Q: How does an antibody grip a site where greasy side chains lie among acidic groups and exposed backbone, spread over strands and loops? The target is a bacterial DUF2442 domain-containing protein: MLHVTFASHLGGHRLHLCFNDGTAGDIDLATNLDGPIFEPLRNVEYFANFDLSGPTLEWPNGADFAPEYLRDLVLDSASVTHADG

The starting binder is an antibody Fv: VH: QVQLQQSGAELARPGASVKLSCKASGYDLLRQPMQWLKQRPGQGLEWIGAIVMLNGITKFTQKFKDKATLTADKSSTTAYMQLSSLASEDSAVYYCARATGGVPFGGYWGQGTTLTVSS VL: QAVVTQESALTTSPGETVTLTCRSSTGAVAKKNFVNWVQEKPDHLFTGLIGGTSNREPGVPARFSGSLIGDKAALIITGAQTEDEAIYFCALQYNQLFVFGGGTKLTVL

Folding the sequences together gives this model.
């Protein structure tokens, strides 16, 4: 079962993420916060206050992201970075 | 295959500082956290903190946030830990370790560096 | 600060089932603690056995299993072998930080 093993806030809505399948990299969630449950996460201080109580990031209001969704974002960012280099 | 080579044993006096190194070779060295651990005889392992070489981000257990400073040199893939204001309780073996396959402590460990603090 | 407690030593025999436990000072160990079990053999040979409480790492023998039992995490070795003689550490995650237990020295006679 896929899960997040390490997460660190980089500033803004950016995170460094590692997964139990060895995937790792940086993502920016600024454009992924649509919907009422994600609205508090637009505030950077609130966004930084996440926890890893389960297989993924969770915020105090219960907002979370599927681990697979986050991993796909990491892979997409790595693919773009690799292609540009 | 990742390999971690740590610097040699250190002898220091109380109040001094020491900088330990952990040179990594292999693959995917910049994105996976390099972790540091302390092992005193009879007291098990303590997690000190971690650094991601790619972006310099660090995390520390509260006990060590004012004791340890973590840095890295991306070009040499070497992580460093500086321990300050040394005291007798800092005498221990220190390990660097890297997560593998998503398991924080599953794969690659350095051989350990023994630090002795004596007056 | 959380304290993680393990048995200091256990003795078993080849073929026996042995259970190592891992207790948290903050309360019952739960899935959110993502318990890791690590084996240390002579010459500083560290091997990750279990991550995420019960997930066996690739290449780890099936005789090793992890679970939550009561308020504790457990590493169960079903049919211990002489090569399982080692020190076993558990590590609990608390909000992305790790706390290790003191280690259990397992002797297989």
């Amino acid at each position: 079962m896929l899960h997040v093993t390490f997460a660190s806030h980089l500033g803004g809505h950016r995170l460094h993420l590692c997964f139990n399948d060895g995937t790792a990299g940086d993502i920016d969630l600024a454009t992924n916060l649509d919907g009422p449950i994600f609205e508090p996460l637009r505030n950077v201080e609130y966004f930084a206050n996440f926890d890893l109580s389960g297989p993924t990031l969770e915020w105090p209001n219960g907002a979370d992201f599927a681990p697979e969704y986050l991993r796909d974002l990491v892979l997409d960012s790595a693919s773009v970075t690799h292609a540009d280099g | 295959q990742v390999q971690l080579q740590q610097s040699g044993a250190e002898l220091a006096r109380p109040g001094a500082s020491v900088k330990l190194s952990c040179k990594a070779s292999g693959y995917d060295l910049l994105r996976q956290p390099m972790q540091w651990l302390k092992q005193r005889p009879g007291q098990g392992l303590e997690w000190i903190g971690a650094i991601v070489m790619l972006n310099g981000i660090t995390k520390f257990t509260q006990k060590f946030k004012d004791k340890a400073t973590l840095t890295a040199d991306k070009s040499s893939t070497t992580a460093y830990m500086q321990l300050s204001s040394l005291a007798s309780e800092d005498s221990a073996v220190y390990y660097c370790a890297r997560a593998t396959g998503g398991v924080p402590f599953g794969g690659y460990w350095g051989q350990g560096t023994t630090l002795t603090v004596s007056s | 600060q959380a304290v993680v407690t393990q048995e200091s030593a256990l003795t078993t025999s080849p073929g026996e089932t042995v259970t190592l436990t891992c207790r948290s000072s903050t309360g019952a160990v739960a899935k959110k603690n993502f318990v890791n079990w690590v084996q240390e053999k002579p010459d500083h040979l560290f091997t990750g056995l279990i991550g995420g409480t019960s997930n066996r790492e690739p290449g780890v023998p099936a005789r090793f299993s992890g679970s939550l039992i009561g308020d504790k995490a457990a590493l169960i070795i079903t049919g211990a072998q002489t090569e399982d003689e080692a020190i076993y550490f558990c590590a609990l995650q608390y909000n992305q930080l790790f706390v290790f237990g003191g280690g259990t020295k397992l002797t297989v006679l």

A: It has to cover the nonpolar surface while giving buried polar groups partners to replace water. Every structure and binding effect here comes from computation, not measurement. HC and LC mark the binder's heavy and light chains, each numbered sequentially.

Q: HC N55 only grazes target L10, H16 and D26. Is N to H at position 55 likely to strengthen binding?

A: Yes, the predicted gain is large, and this variant becomes the reference, the design to build on and compare against. HC H55 rests on target L10 and H16 and hydrogen-bonds to D26, while HC R31 gains packing against target H16. The ring probably fills space that the amide left open.

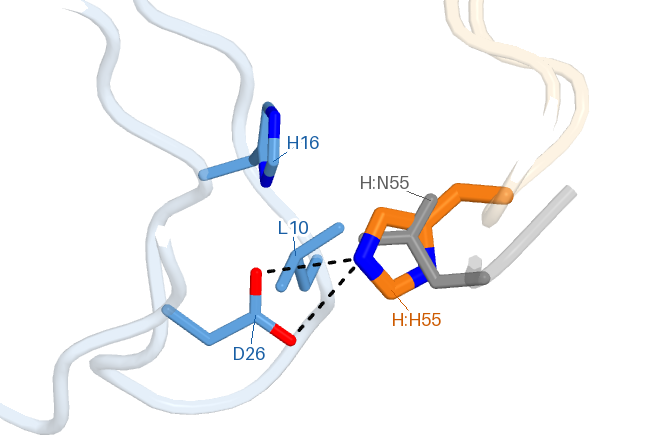
HC N to H at position 55, with the old side chain gray, the new one orange, and target L10, H16 and D26 blue. In every panel, a dashed line is a polar contact in that particular model; the discussion ignores those that don't recur across predictions.

Q: LC N95 hydrogen-bonds to target D51 and the backbone of L52, and leans on L52. Does N to R at position 95 make a stronger binder, a weaker one, or neither?

A: Neither, by prediction, so the reference stays. Arginine lies against both residues and forms a salt bridge with target D51, which may just offset the lost backbone bond.

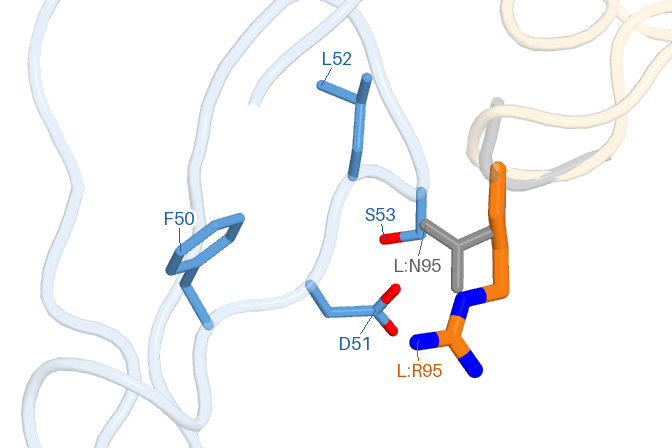
LC N to R at position 95, near target D51 and L52.

Q: HC K59 lies against target F6 and hydrogen-bonds to the A7 backbone. How does K to I at position 59 affect affinity?

A: Predicted affinity decreases. Isoleucine still meets target F6, but its side chain cannot donate a hydrogen bond, a likely cost.

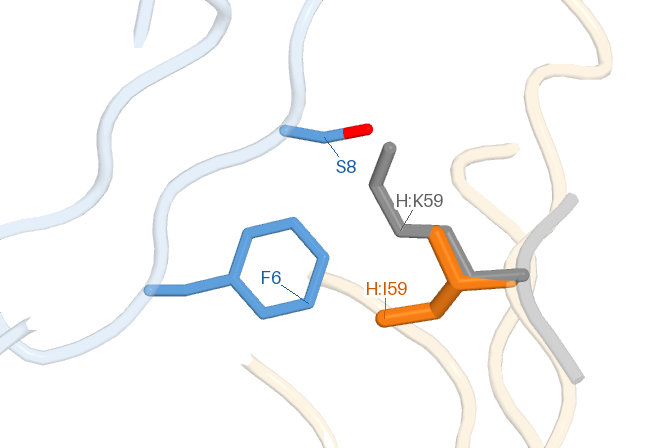
HC K to I at position 59, near target F6 and S8, with the old binder overlaid on the new pose.

Q: HC I57 covers target S8 and L10, and HC G101 skims target N20, D21 and G22. LC Q96 contacts target F6, A7 and L52 and bonds to the A7 backbone. What happens with HC I to V at position 57, HC G to H at position 101 and LC Q to K at position 96?

A: Binding likely goes down. HC V57 hardly reaches its partners, HC H101 meets target G22, and LC K96 turns to target F50, bonding to its backbone. Losing the old contacts may explain it, but no single change can be blamed.

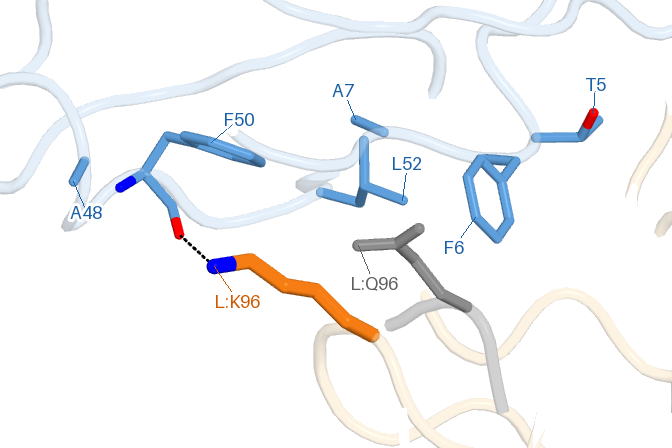
LC Q to K at position 96, among target F6, A7, F50 and L52.

Q: LC K32 brushes target S53 and G54. Does K to D at position 32 give a poorer binder than the reference?

A: No, it is predicted to bind better and becomes the reference. LC D32 settles against target G54, and HC I57 gains contact with target H16. The shorter side chain may fit this loop more easily.

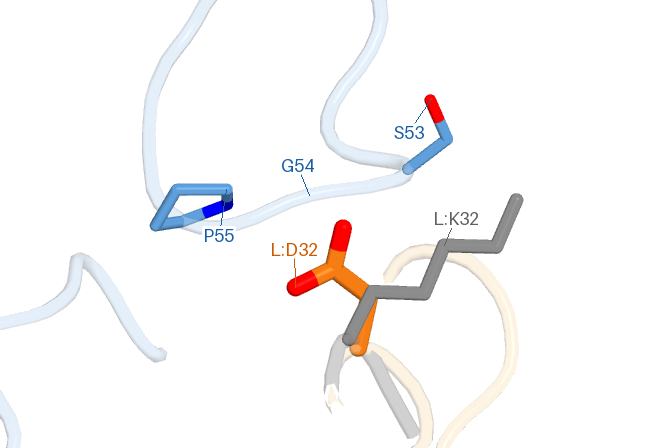
LC K to D at position 32, beside target S53, G54 and P55.

Q: HC G101 now shares a backbone-to-backbone hydrogen bond with target G22. Is G to Y at position 101 likely to strengthen binding?

A: No, it is probably neutral, and glycine stays. Tyrosine loses that bond and only skirts target F19 through G22, so its ring seems to find little to grip.

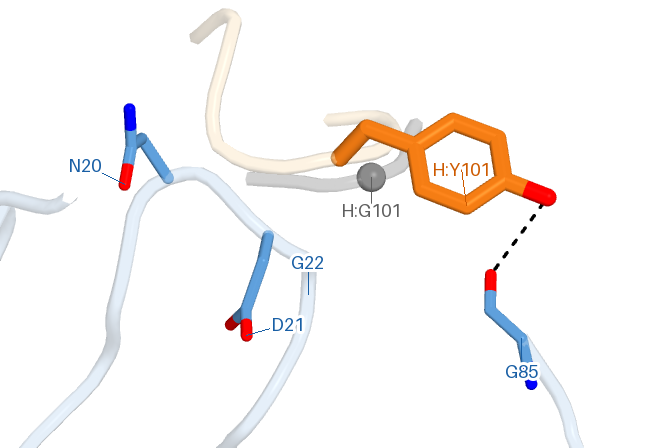
HC G to Y at position 101, near target N20, D21 and G22.

Q: HC L54 just reaches target D26. Where does L to S at position 54 fall: stronger, weaker or unchanged?

A: Weaker, as modelled. Serine makes only glancing contact with target H16. Such faint contacts do not explain the loss.

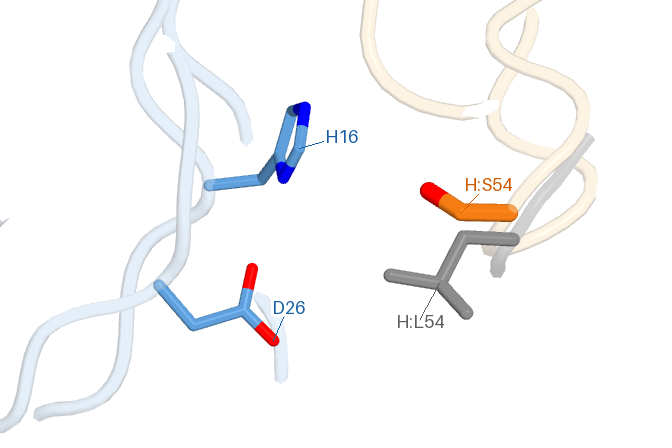
HC L to S at position 54, near target H16 and D26.

Q: HC R31 rests on target H16 and A24, its backbone bonding to H16. HC I57 covers target F6, S8, L10 and H16, and HC L54 grazes target D26. What is the combined effect of HC R to H at position 31, L to S at position 54 and I to T at position 57?

A: Computed affinity decreases. HC H31 keeps target H16 but loses A24, HC S54 brushes target H16, and HC T57 touches only target S8, with a hydrogen bond. The serine, unfavorable alone, may contribute.

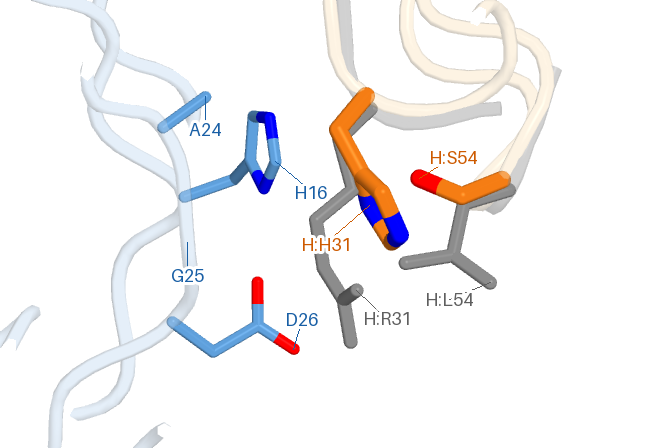
HC R to H at position 31 and L to S at position 54, near target H16, A24 and D26.

Q: HC K59 still holds target F6 and the A7 backbone. What happens with K to Y at position 59?

A: Binding likely drops sharply. Tyrosine keeps both interactions and adds a hydrogen bond to target S8, while LC D32 reaches target S53 and LC Q93 bonds to the target T5 backbone. However, HC I57 loses target F6 and H16. The bulky ring may disturb its neighbor, though the contacts hardly account for so large a loss.

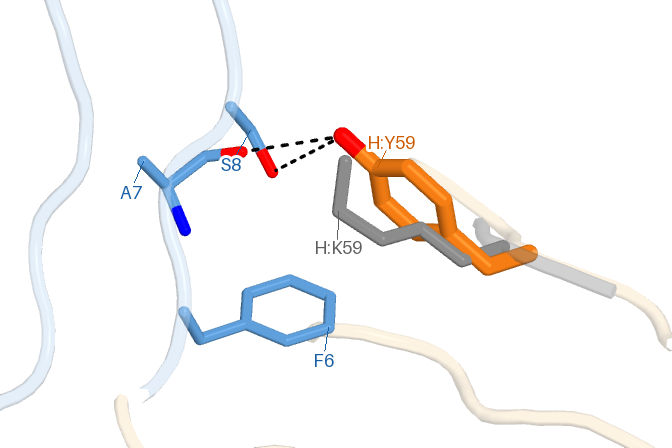
HC K to Y at position 59, beside target F6, A7 and S8.

Q: LC N95 retains its bonds to target D51 and the L52 backbone. Is the variant with N to L at position 95 a poorer binder?

A: Yes, far poorer in the prediction. Leucine presses on target D51 and makes neither bond, probably leaving an acidic group shielded from water without a partner.

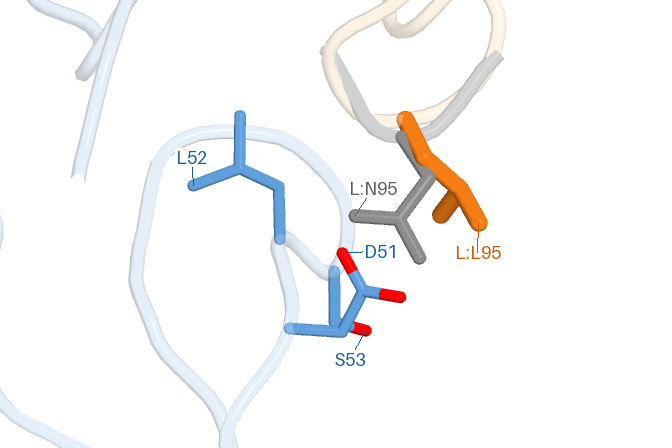
LC N to L at position 95, beside target D51, L52 and S53.

Q: LC Q96 spans target F6, A7 and L52, bonding to the A7 backbone. Is Q to N at position 96 likely to strengthen binding?

A: No, it probably weakens it. Asparagine keeps the bond but packs only against target L52. HC K59 gains target S8 but loses its bond to A7, and HC I57 loses target F6 and H16. Glutamine's extra reach seems to help seat this region.

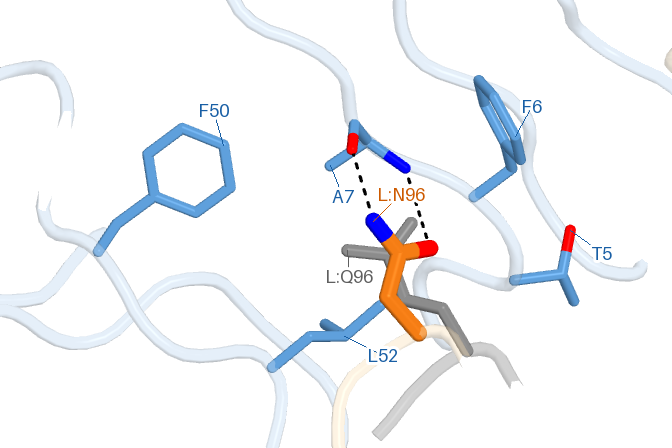
LC Q to N at position 96, among target F6, A7 and L52.

Q: HC R31 still contacts target H16 and A24, HC I57 covers target F6, S8, L10 and H16, and HC T100 has no lasting target contact. How would you class HC R to H at position 31, I to T at position 57 and T to S at position 100 together?

A: As a stronger predicted binder, and the new reference. HC H31 keeps its backbone bond to target H16 and nestles against H16 and T81. HC T57 touches and hydrogen-bonds to target S8, while HC S100 stays off the target. The earlier variant with the same changes at HC 31 and 57 lost ground, so keeping HC L54, adding HC S100, or both, presumably makes the difference.

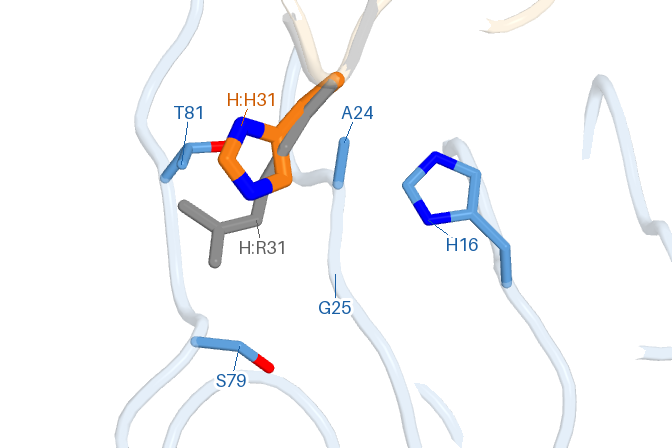
HC R to H at position 31, near target H16, A24 and T81.

Q: HC L54 grazes target D26, HC G101 skims target N20 through G22, and HC G107 makes no stable contact. What is the effect of HC L to S at position 54, G to Y at position 101 and G to A at position 107?

A: Affinity is expected to fall. HC Y101 finds target D84, HC S54 brushes target H16, and HC A107 stays clear. The serine is again a suspect, though it is not isolated here.

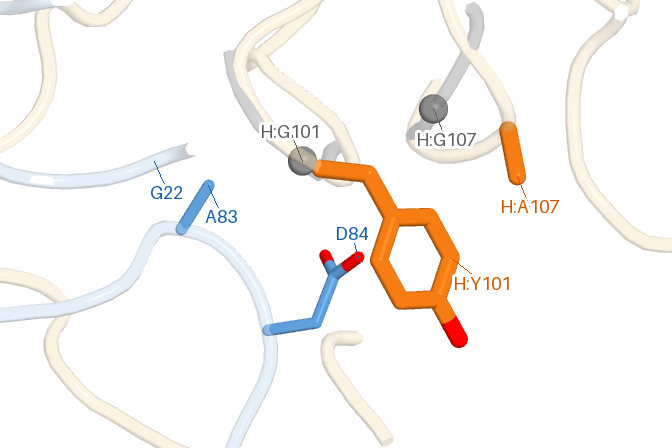
HC G to Y at position 101 and G to A at position 107, with target G22, A83 and D84.

Q: Like HC G107, HC P104 lacks a steady partner, while HC G101 lightly meets that same loop. What happens with HC G to Y at position 101, P to V at position 104 and G to A at position 107?

A: Binding likely declines. HC Y101 leans on target G22, the other two remain unengaged, and HC H31 loses target T81. Replacing proline and glycines may reshape the binder's loop.

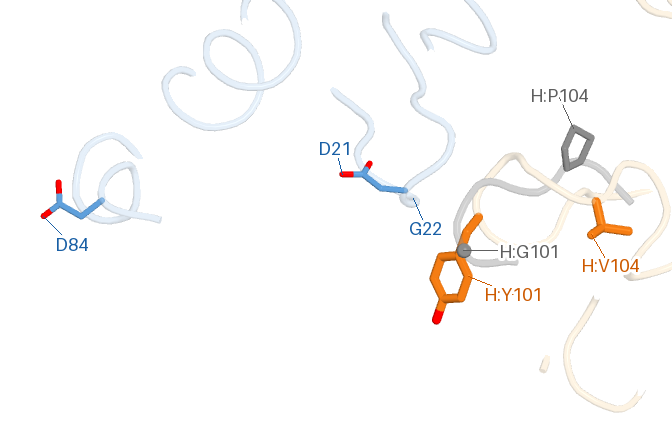
HC G to Y at position 101 and P to V at position 104, with target D21, G22 and D84.

Q: HC H31 contacts target H16 and T81, HC G101 skims target N20 through G22, and LC Q96 holds target A7 and L52. Do HC H to L at position 31, HC G to L at position 101 and LC Q to N at position 96 make a poorer binder?

A: Yes, much poorer as computed. HC L31 trades target T81 for A24, HC L101 remains peripheral, and LC N96 meets target F6 and L52, keeping the A7 bond. Despite some gains elsewhere, HC P33 leaves target C18 and HC K59 loses its bond to target A7. That bond also disappears with LC N96 alone, suggesting asparagine shares the blame.

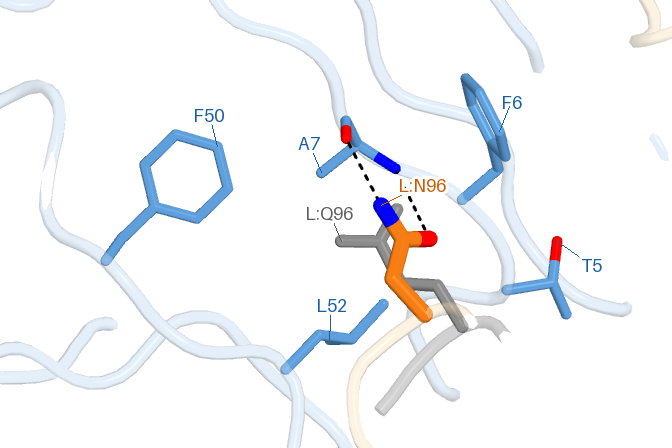
LC Q to N at position 96, near target F6, A7 and L52.

Q: HC D28 hydrogen-bonds to target T81 and sits against A83. Is D to L at position 28 likely to strengthen binding?

A: No, it probably weakens it greatly. Leucine finds no lasting contact, although HC G101 regains its backbone bond with target G22. Aspartate appears to tether the target's C-terminal stretch.

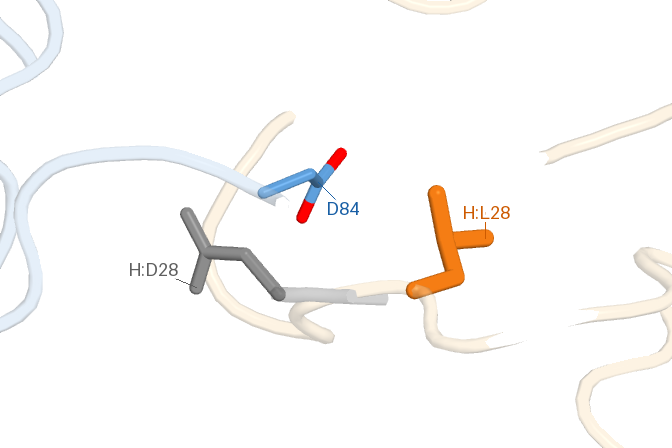
HC D to L at position 28, near target D84, with the old binder overlaid on the new pose.

Q: HC G102 lightly touches target T5 and F19 through G22. Is the variant with G to R at position 102 stronger, weaker or unchanged?

A: Weaker, by prediction. Arginine only grazes target N20, forming no salt bridge with D21, and HC H31 loses target T81. There may be too little room for a long side chain.

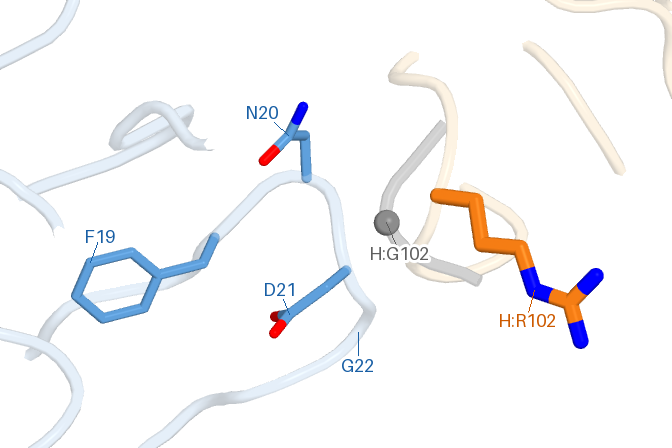
HC G to R at position 102, near target F19, N20, D21 and G22.

Q: Which design comes out best?

A: The one carrying HC H31, H55, T57 and S100 with LC D32. It is predicted to bind far better than the start, with a confidently modelled interface: VH: QVQLQQSGAELARPGASVKLSCKASGYDLLHQPMQWLKQRPGQGLEWIGAIVMLHGTTKFTQKFKDKATLTADKSSTTAYMQLSSLASEDSAVYYCARASGGVPFGGYWGQGTTLTVSS VL: QAVVTQESALTTSPGETVTLTCRSSTGAVAKDNFVNWVQEKPDHLFTGLIGGTSNREPGVPARFSGSLIGDKAALIITGAQTEDEAIYFCALQYNQLFVFGGGTKLTVL

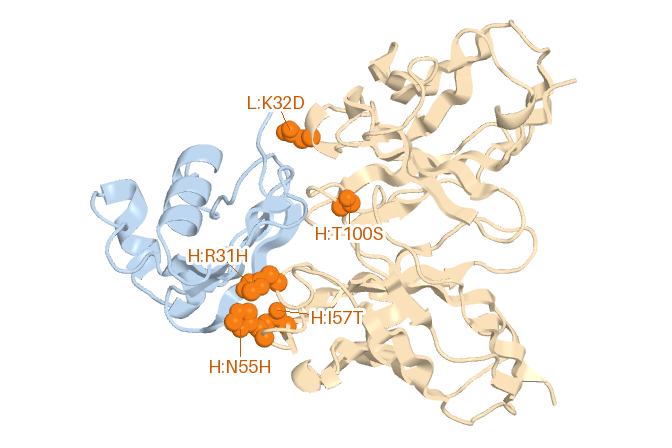
The final complex, with the target pale blue, the binder pale orange, and side chains that differ from the start as orange spheres.

Q: What does this target want from a binder?

A: The predictions favor close packing combined with well-placed hydrogen bonds. On the strands, that means histidine at HC 55 against target L10, H16 and D26, and lysine at HC 59 and glutamine at LC 96 reaching the target A7 backbone. On the loops, they favor short polar side chains: HC D28 at target T81, LC D32 at target G54, and LC N95 at target D51, where arginine is tolerated. HC H31, T57 and S100 are supported only as a set. HC P33 and V52 cover target F6, and LC F34 covers target H3, G54 and P55, though no variant tests them.

The predictions argue against leucine at HC 28 or LC 95, isoleucine or tyrosine at HC 59, a shorter amide at LC 96, serine at HC 54 and arginine at HC 102. They show no benefit from extra bulk at HC 101.